The target is single-stranded DNA-binding protein, which coats and protects exposed DNA strands. Its site centers on a group of strands and their connecting loops, bearing aromatic and basic side chains.

Target sequence: MNKVFMIGNLTKDPDLRSTGNGVSVCSFRIAVNRRFPNQAGERVSDFFDVVAWRQLADVCGKYLAKGRKVAVVGELQTRTYDAKDGTKRYVTEIIADDVEFLTPRNQDGGDGGFGGGYGGGRHQAPAAPAADGFADIEDDELPF

Starting binder, a two-helix miniprotein: PTEREEIAFYSEKRGAMDKAYDDTYEELEERGGLTDAEIEARMDEVYDELMDAMFKAFSAFVDQ

The predicted pose of the binder on its target:
Amino acid sequence: MNKVFMIGNLTKDPDLRSTGNGVSVCSFRIAVNRRFPNQAGERVSDFFDVVAWRQLADVCGKYLAKGRKVAVVGELQTRTYDAKDGTKRYVTEIIADDVEFLTPRNQDGGDGGFGGGYGGGRHQAPAAPAADGFADIEDDELPF
Amino acid sequence: PTEREEIAFYSEKRGAMDKAYDDTYEELEERGGLTDAEIEARMDEVYDELMDAMFKAFSAFVDQ
């Protein structure tokens, strides 16, 4: 059994690429805070590389940006290479099965959540409160 | 190619990319004369160059 569930924030903009025939691959890294500070009282993050394929890759590349919070469900996959000194190195990444976007949108209702009604009528749901008090990210505060 | 073959090819080429990235990092450190920030900036450029090259090979394989 190989399944992981993680919540973290993107460390930089995602890298979305597509072949001429439409195979998309999206790569990004998330920072996941540890529960407890280290011995020096500092907050520590772990960093995980995530790869999404095809439709999920397209969605990730469209909606993700540095600082955005996501929930990732997927499987760990390892690869190896031989370092210059002859030692074997292991790289682990998450192959995403699903990605949920946890950052509230600053747009007019975003990808159809609030604006996706027919013509004159909307069923408005209240926006979920922003989950984190740390990153009050406004458009002019994004370092991207 | 099948999806399994695509994933395997990608993983193999990412391994070659990881090696090239790591080798370049070690060369910059051995050479000296750069701050950590300068090394990080250069390695960001190297990553983009390697990813471009790797994905070009991947695209040629997948789109055959």

The binder's first helix lies against target Trp53, Arg54, Arg79 and Tyr81, and its second against target Arg17 through Val25. All structures and binding outcomes here are computed predictions, not laboratory measurements. Each variant makes swaps in the incumbent, the best binder so far, and is compared with it.

Problem. What follows from swapping glutamate 45 to valine and methionine 51 to tyrosine?

Solution. The variant comes out ahead in the prediction and becomes the incumbent. Binder Val45 meets target Phe134, where glutamate had no lasting partner. Binder Tyr51 keeps methionine's contact with target Arg17 and adds Asp15. Either new contact could explain the gain.

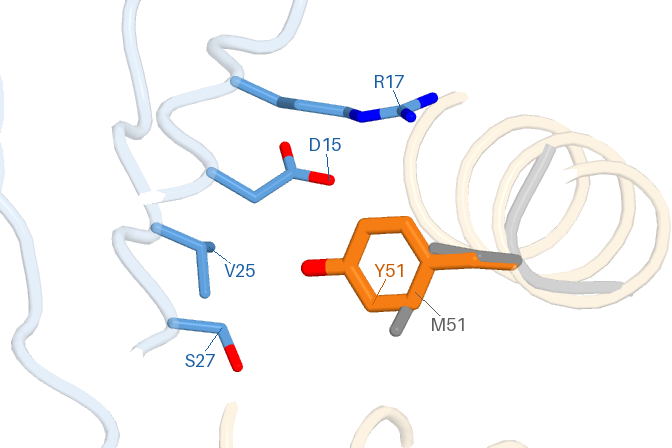
Methionine 51 to tyrosine near target Asp15 and Arg17, old binder overlaid on the new pose, with the old side chain gray, the new orange and target residues blue. These views use one predicted model apiece and draw its polar contacts as dashes; the discussion ignores those that don't recur across predictions.

Problem. What about methionine 17 to lysine with tyrosine 51 to lysine?

Solution. Predicted binding is far weaker. Binder Lys51 forms a salt bridge with target Asp15 but sits beside the positive Arg17, so repulsion and lost ring packing may outweigh the bridge. Binder Lys17 only grazes target Phe144, much as methionine did.

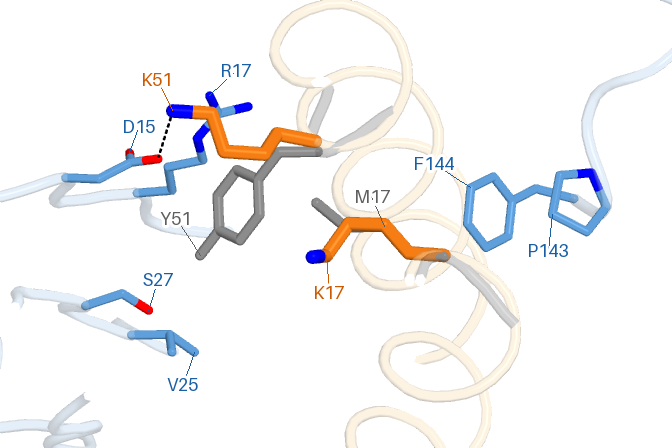
Both lysine swaps, with target Asp15, Arg17, Pro143 and Phe144.

Problem. How do glutamate 40 to arginine and aspartate 44 to serine fare?

Solution. The prediction is essentially level, so the incumbent stays. The pose shifts, but the old side chains merely brushed target Gly117 and the new ones find no steady partner.

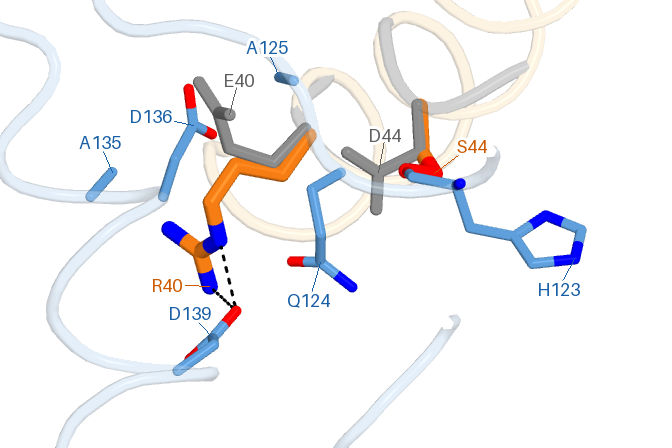
Glutamate 40 to arginine and aspartate 44 to serine, old binder overlaid on the new pose, with target His123 and Asp136.

Problem. What happens with glutamate 49 to arginine and alanine 57 to threonine?

Solution. The pair is expected to enhance affinity, and both swaps carry forward. Where glutamate made only glancing contact, binder Arg49 packs against target Ile137, hydrogen-bonds to its backbone and pairs with Asp139. A positive charge plausibly suits this acidic tail. Binder position 57 stays against target Phe144. The pose also shifts, so the credit cannot be assigned.

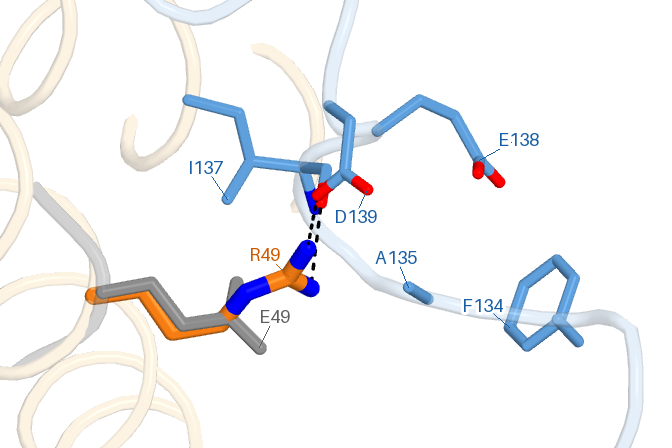
Glutamate 49 to arginine, with target Ile137 and Asp139.

Problem. Consider isoleucine 7 to tryptophan, alanine 20 to tyrosine, methionine 54 to leucine and aspartate 63 to asparagine. What results?

Solution. This variant is predicted to bind more weakly. Binder Trp7 and Tyr20 add contacts with target Ile95 and Ile137, respectively, and binder Leu54 stays on target Phe144. However, binder Asn63 retains only a hydrogen bond to target Asn21, whereas aspartate bonded to Thr19 and the Gly20 and Asn21 backbone. Loosening that loop may be the cost.

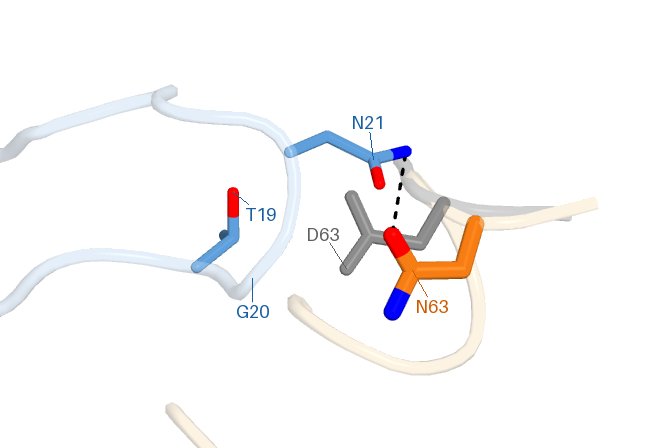
Aspartate 63 to asparagine, with target Thr19, Gly20 and Asn21.

Problem. What do glutamate 3 to glutamine and phenylalanine 55 to tryptophan do?

Solution. Predicted affinity hardly moves, and neither swap is kept. Binder Gln3 gives up the salt bridge to target Arg54, which binder Glu6 also supplies. Binder Trp55 covers the same target residues as phenylalanine: Arg17, Ser18, Thr19 and Val25.

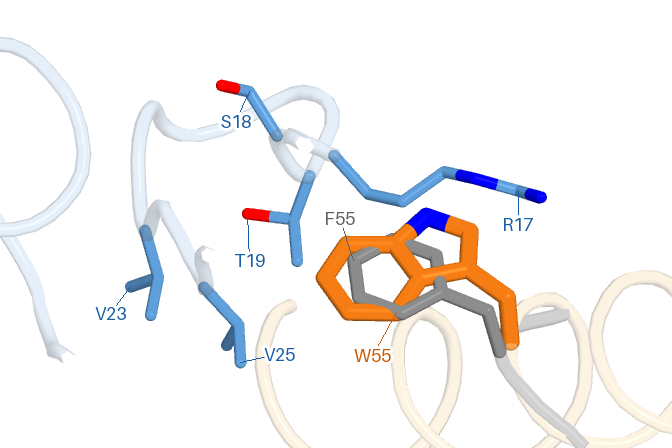
Phenylalanine 55 to tryptophan, with target Arg17, Ser18, Thr19 and Val25.

Problem. What comes of arginine 14 to lysine, arginine 31 to asparagine, tyrosine 51 to tryptophan and aspartate 63 to asparagine?

Solution. The variant falls far behind in the prediction. Binder Lys14 gains a salt bridge to target Glu93, and binder Trp51 a hydrogen bond to target Asp15. But binder Asn31 forfeits a bridge to target Asp136, and binder Asn63 again sheds loop hydrogen bonds. These losses may dominate.

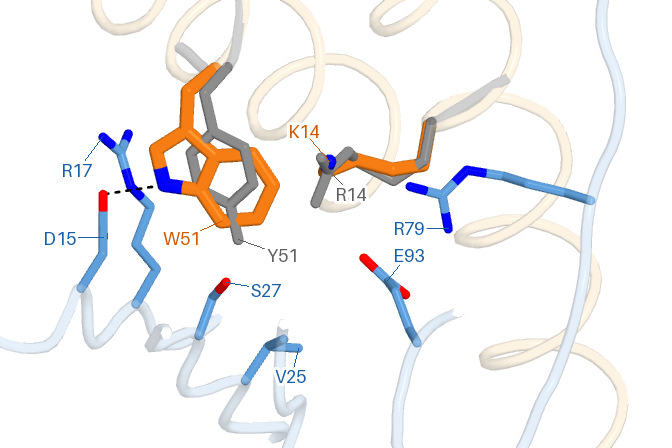
Tyrosine 51 to tryptophan and arginine 14 to lysine, with target Asp15, Arg17, Arg79 and Glu93.

Problem. How about lysine 13 to methionine, arginine 42 to isoleucine, tyrosine 51 to tryptophan and phenylalanine 55 to tryptophan?

Solution. The set is expected to reduce affinity. Binder Arg42 had a salt bridge to target Asp136, and isoleucine loses touch altogether, a plausible cause. Binder Trp51 trades packing on target Asp15 for a hydrogen bond, while binder positions 13 and 55 keep their partners.

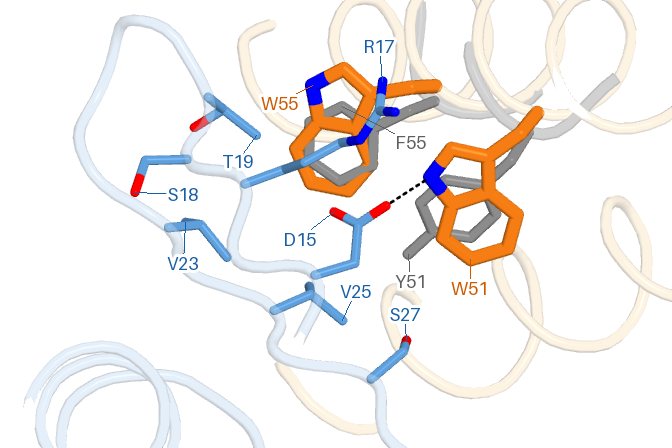
The tryptophan swaps at 51 and 55, with target Asp15, Arg17, Thr19 and Val25.

Problem. Where do glycine 15 to asparagine, arginine 49 to glutamate, tyrosine 51 to phenylalanine and threonine 57 to valine lead?

Solution. The prediction is a near tie, leaving the incumbent in place. Binder Asn15 adds hydrogen bonds to target Arg79 and the Thr80 backbone. That may offset binder Glu49 losing its grip on the tail and binder Phe51 losing target Asp15. Binder Val57 still meets target Phe144.

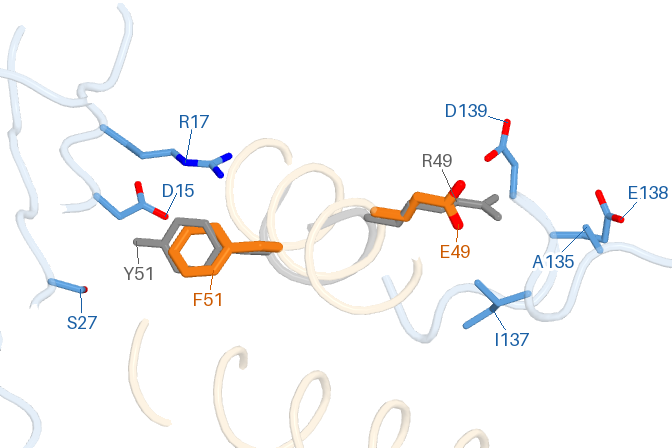
Arginine 49 to glutamate and tyrosine 51 to phenylalanine, with target Asp15, Arg17, Ile137 and Asp139.

Problem. What is the effect of isoleucine 7 to glutamine, threonine 24 to isoleucine, glutamate 27 to aspartate and phenylalanine 55 to tryptophan?

Solution. The variant is predicted to bind more tightly and takes over as incumbent. Binder Ile24 rests on target Ile137 instead of Asp136, a good hydrophobic match. Binder Asp27 keeps the bridge to target Lys84 without glutamate's closeness to the like-charged Glu141. Either may help, while binder Gln7 and Trp55 keep their predecessors' contacts.

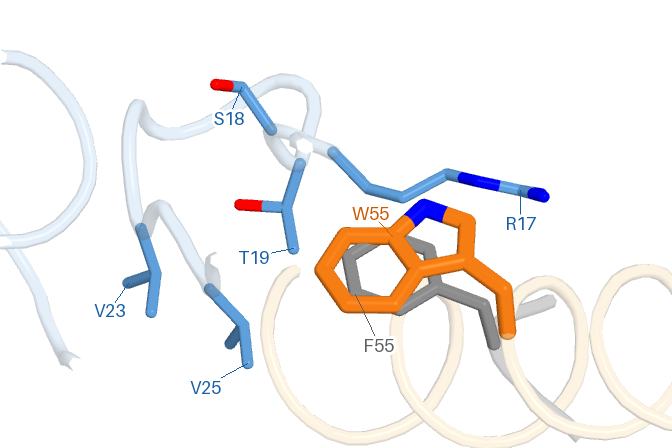
Phenylalanine 55 to tryptophan, with target Arg17, Thr19, Val23 and Val25.

Problem. What follows from alanine 16 to isoleucine and tryptophan 55 to phenylalanine?

Solution. Expected affinity is about the same, and the incumbent stands. Binder Ile16 touches target Pro143 and Phe144 as alanine did. Binder position 55 again keeps its partners, suggesting that either ring serves.

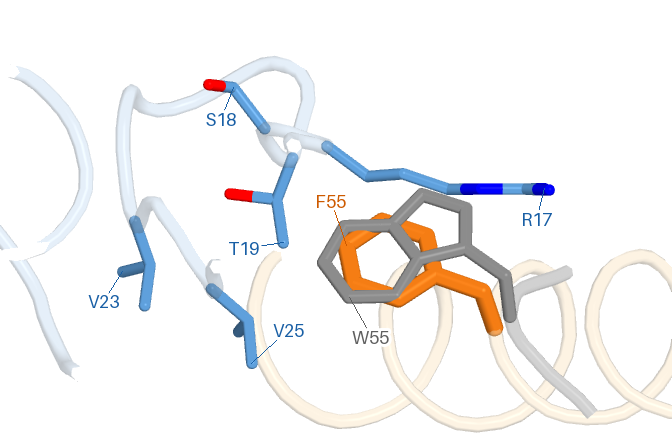
Tryptophan 55 to phenylalanine, with target Arg17, Ser18, Thr19 and Val25.

Problem. How do aspartate 18 to tyrosine, aspartate 27 to glutamate, leucine 28 to methionine and alanine 53 to leucine perform?

Solution. They come out behind in the prediction. Binder Tyr18 hydrogen-bonds to target Asp49 and Glu93, binder Glu27 and Met28 reach target Phe134, and binder Leu53 adds target Phe144. Yet the salt bridges from binder positions 18 and 27 to target Arg79 and Lys84 disappear, and perhaps the new contacts cannot compensate.

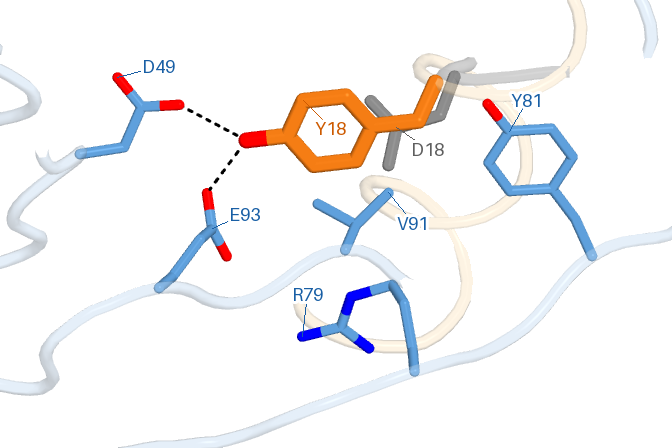
Aspartate 18 to tyrosine, with target Asp49, Arg79, Tyr81 and Glu93.

Problem. What happens with aspartate 22 to asparagine and aspartate 23 to histidine?

Solution. The prediction shows little difference, so neither is adopted. Binder Asn22 still lies on target Tyr81 but loses the hydrogen bond to it and the bridge to Arg89. Binder His23 adds a hydrogen bond to the backbone of target Lys84, possibly balancing this.

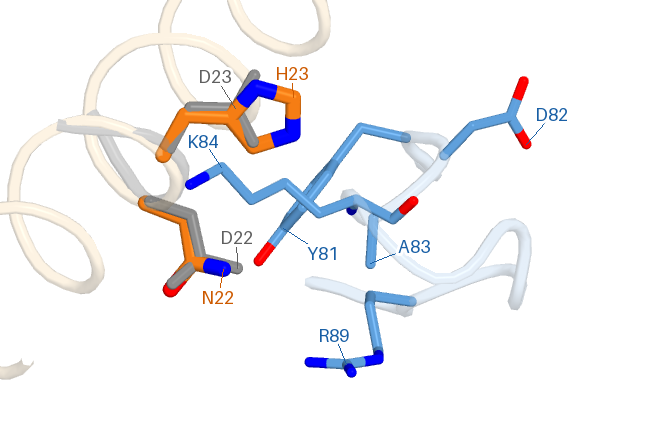
Aspartate 22 to asparagine and aspartate 23 to histidine, with target Tyr81, Lys84 and Arg89.

Problem. What about alanine 20 to proline with arginine 42 to valine?

Solution. Predicted binding drops sharply, and the variant cannot be placed reliably on the target. Binder Ala20 lay against target Pro143, and proline there could distort the first helix. Valine also cannot reproduce binder Arg42's bridge to target Asp136.

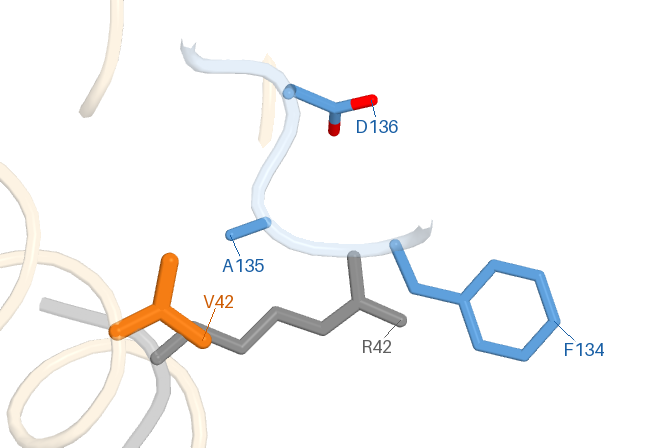
Arginine 42 to valine, overlaid on the earlier design's pose, with target Phe134 and Asp136.

Problem. What do aspartate 23 to leucine and arginine 42 to threonine yield?

Solution. The variant lands far behind in the prediction, with no trustworthy pose from which to read contacts. Binder Asp23 had rested on target Lys84, and binder Arg42 on target Phe134 and Asp136. Losing the arginine is a recurring suspect, though it is never swapped alone.

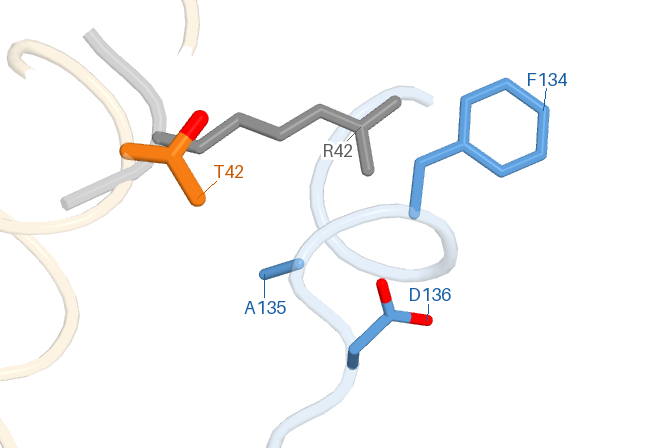
Arginine 42 to threonine, overlaid on the earlier design's pose, with target Phe134 and Asp136.

Problem. What results from aspartate 23 to lysine, arginine 42 to threonine, tyrosine 51 to arginine and valine 62 to isoleucine?

Solution. These swaps are expected to reduce affinity. Binder Lys23 leaves target Lys84, and binder Thr42 lets go of target Phe134 and Asp136. Binder Arg51 bridges to target Asp15 but, like lysine earlier, brings positive charge near Arg17. Binder Ile62 keeps its packing and adds a backbone hydrogen bond to target Asn21, apparently too little to compensate.

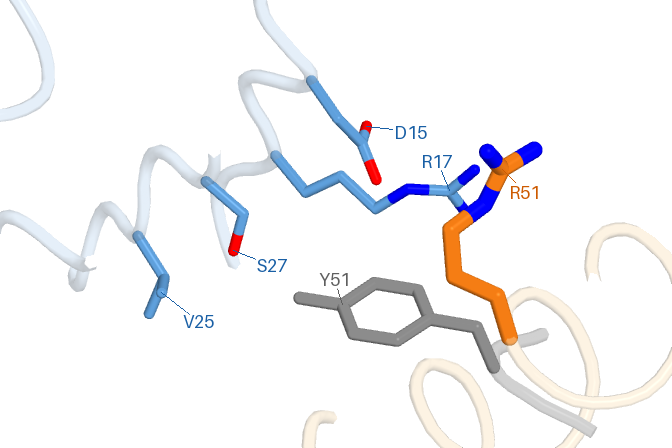
Tyrosine 51 to arginine, with target Asp15 and Arg17.

Problem. How do glutamate 3 to methionine and arginine 49 to lysine compare?

Solution. Predicted binding is roughly unchanged, and the incumbent remains. Binder Met3 touches target Arg54 without the salt bridge. Binder Lys49 preserves arginine's packing and backbone hydrogen bond at target Ile137.

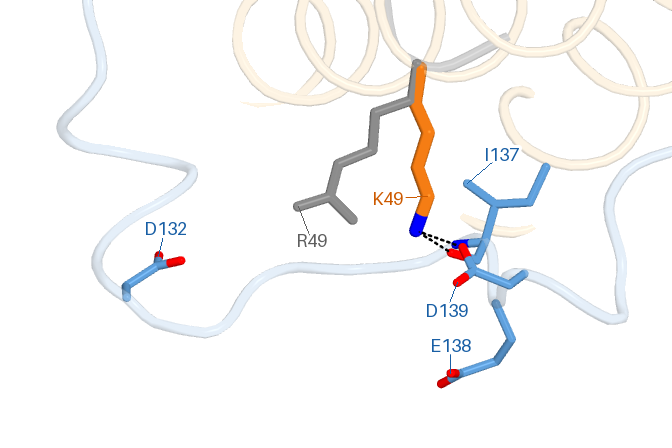
Arginine 49 to lysine, with target Ile137 and Asp139.

The best design overall carries Gln7, Ile24, Asp27, Val45, Arg49, Tyr51, Trp55 and Thr57. It comes out far ahead of the start in the prediction, with a confidently modelled interface.

Final binder: PTEREEQAFYSEKRGAMDKAYDDIYEDLEERGGLTDAEIEARMDVVYDRLYDAMWKTFSAFVDQ

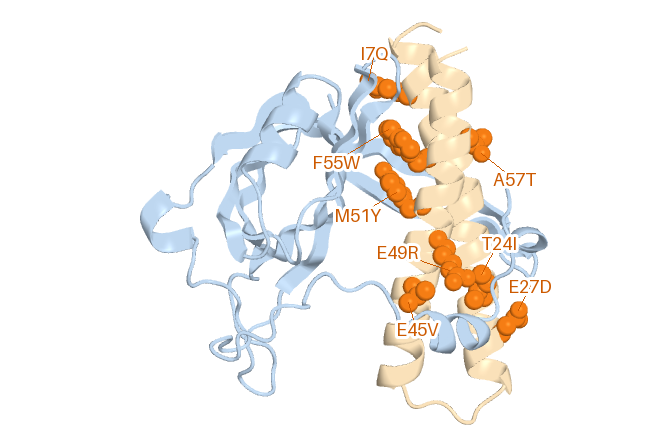
The final complex, target pale blue and binder pale orange, with side chains that differ from the start as orange spheres.

The predictions favor a binder that holds both the target's strands and its acidic tail, although grouped swaps leave individual roles uncertain. On the strands, they favor aromatic binder residues: tyrosine at 51 over target Asp15 and Arg17, tryptophan or phenylalanine at 55, and the unchanged Tyr10 and Phe58 against target Val25 and Trp53. Binder aspartates at 18, 27 and 63 suit target Arg79, Lys84 and the Thr19 to Asn21 loop, respectively.

Along the tail, the predictions favor binder Arg42 at target Asp136, with a long basic residue at 49 and isoleucine at 24 against target Ile137. Binder positions 3, 40 and 44 appear tolerant. They disfavor variants that remove binder Arg42 or Asp63, place a positive charge or tryptophan at 51, or put proline within the first helix.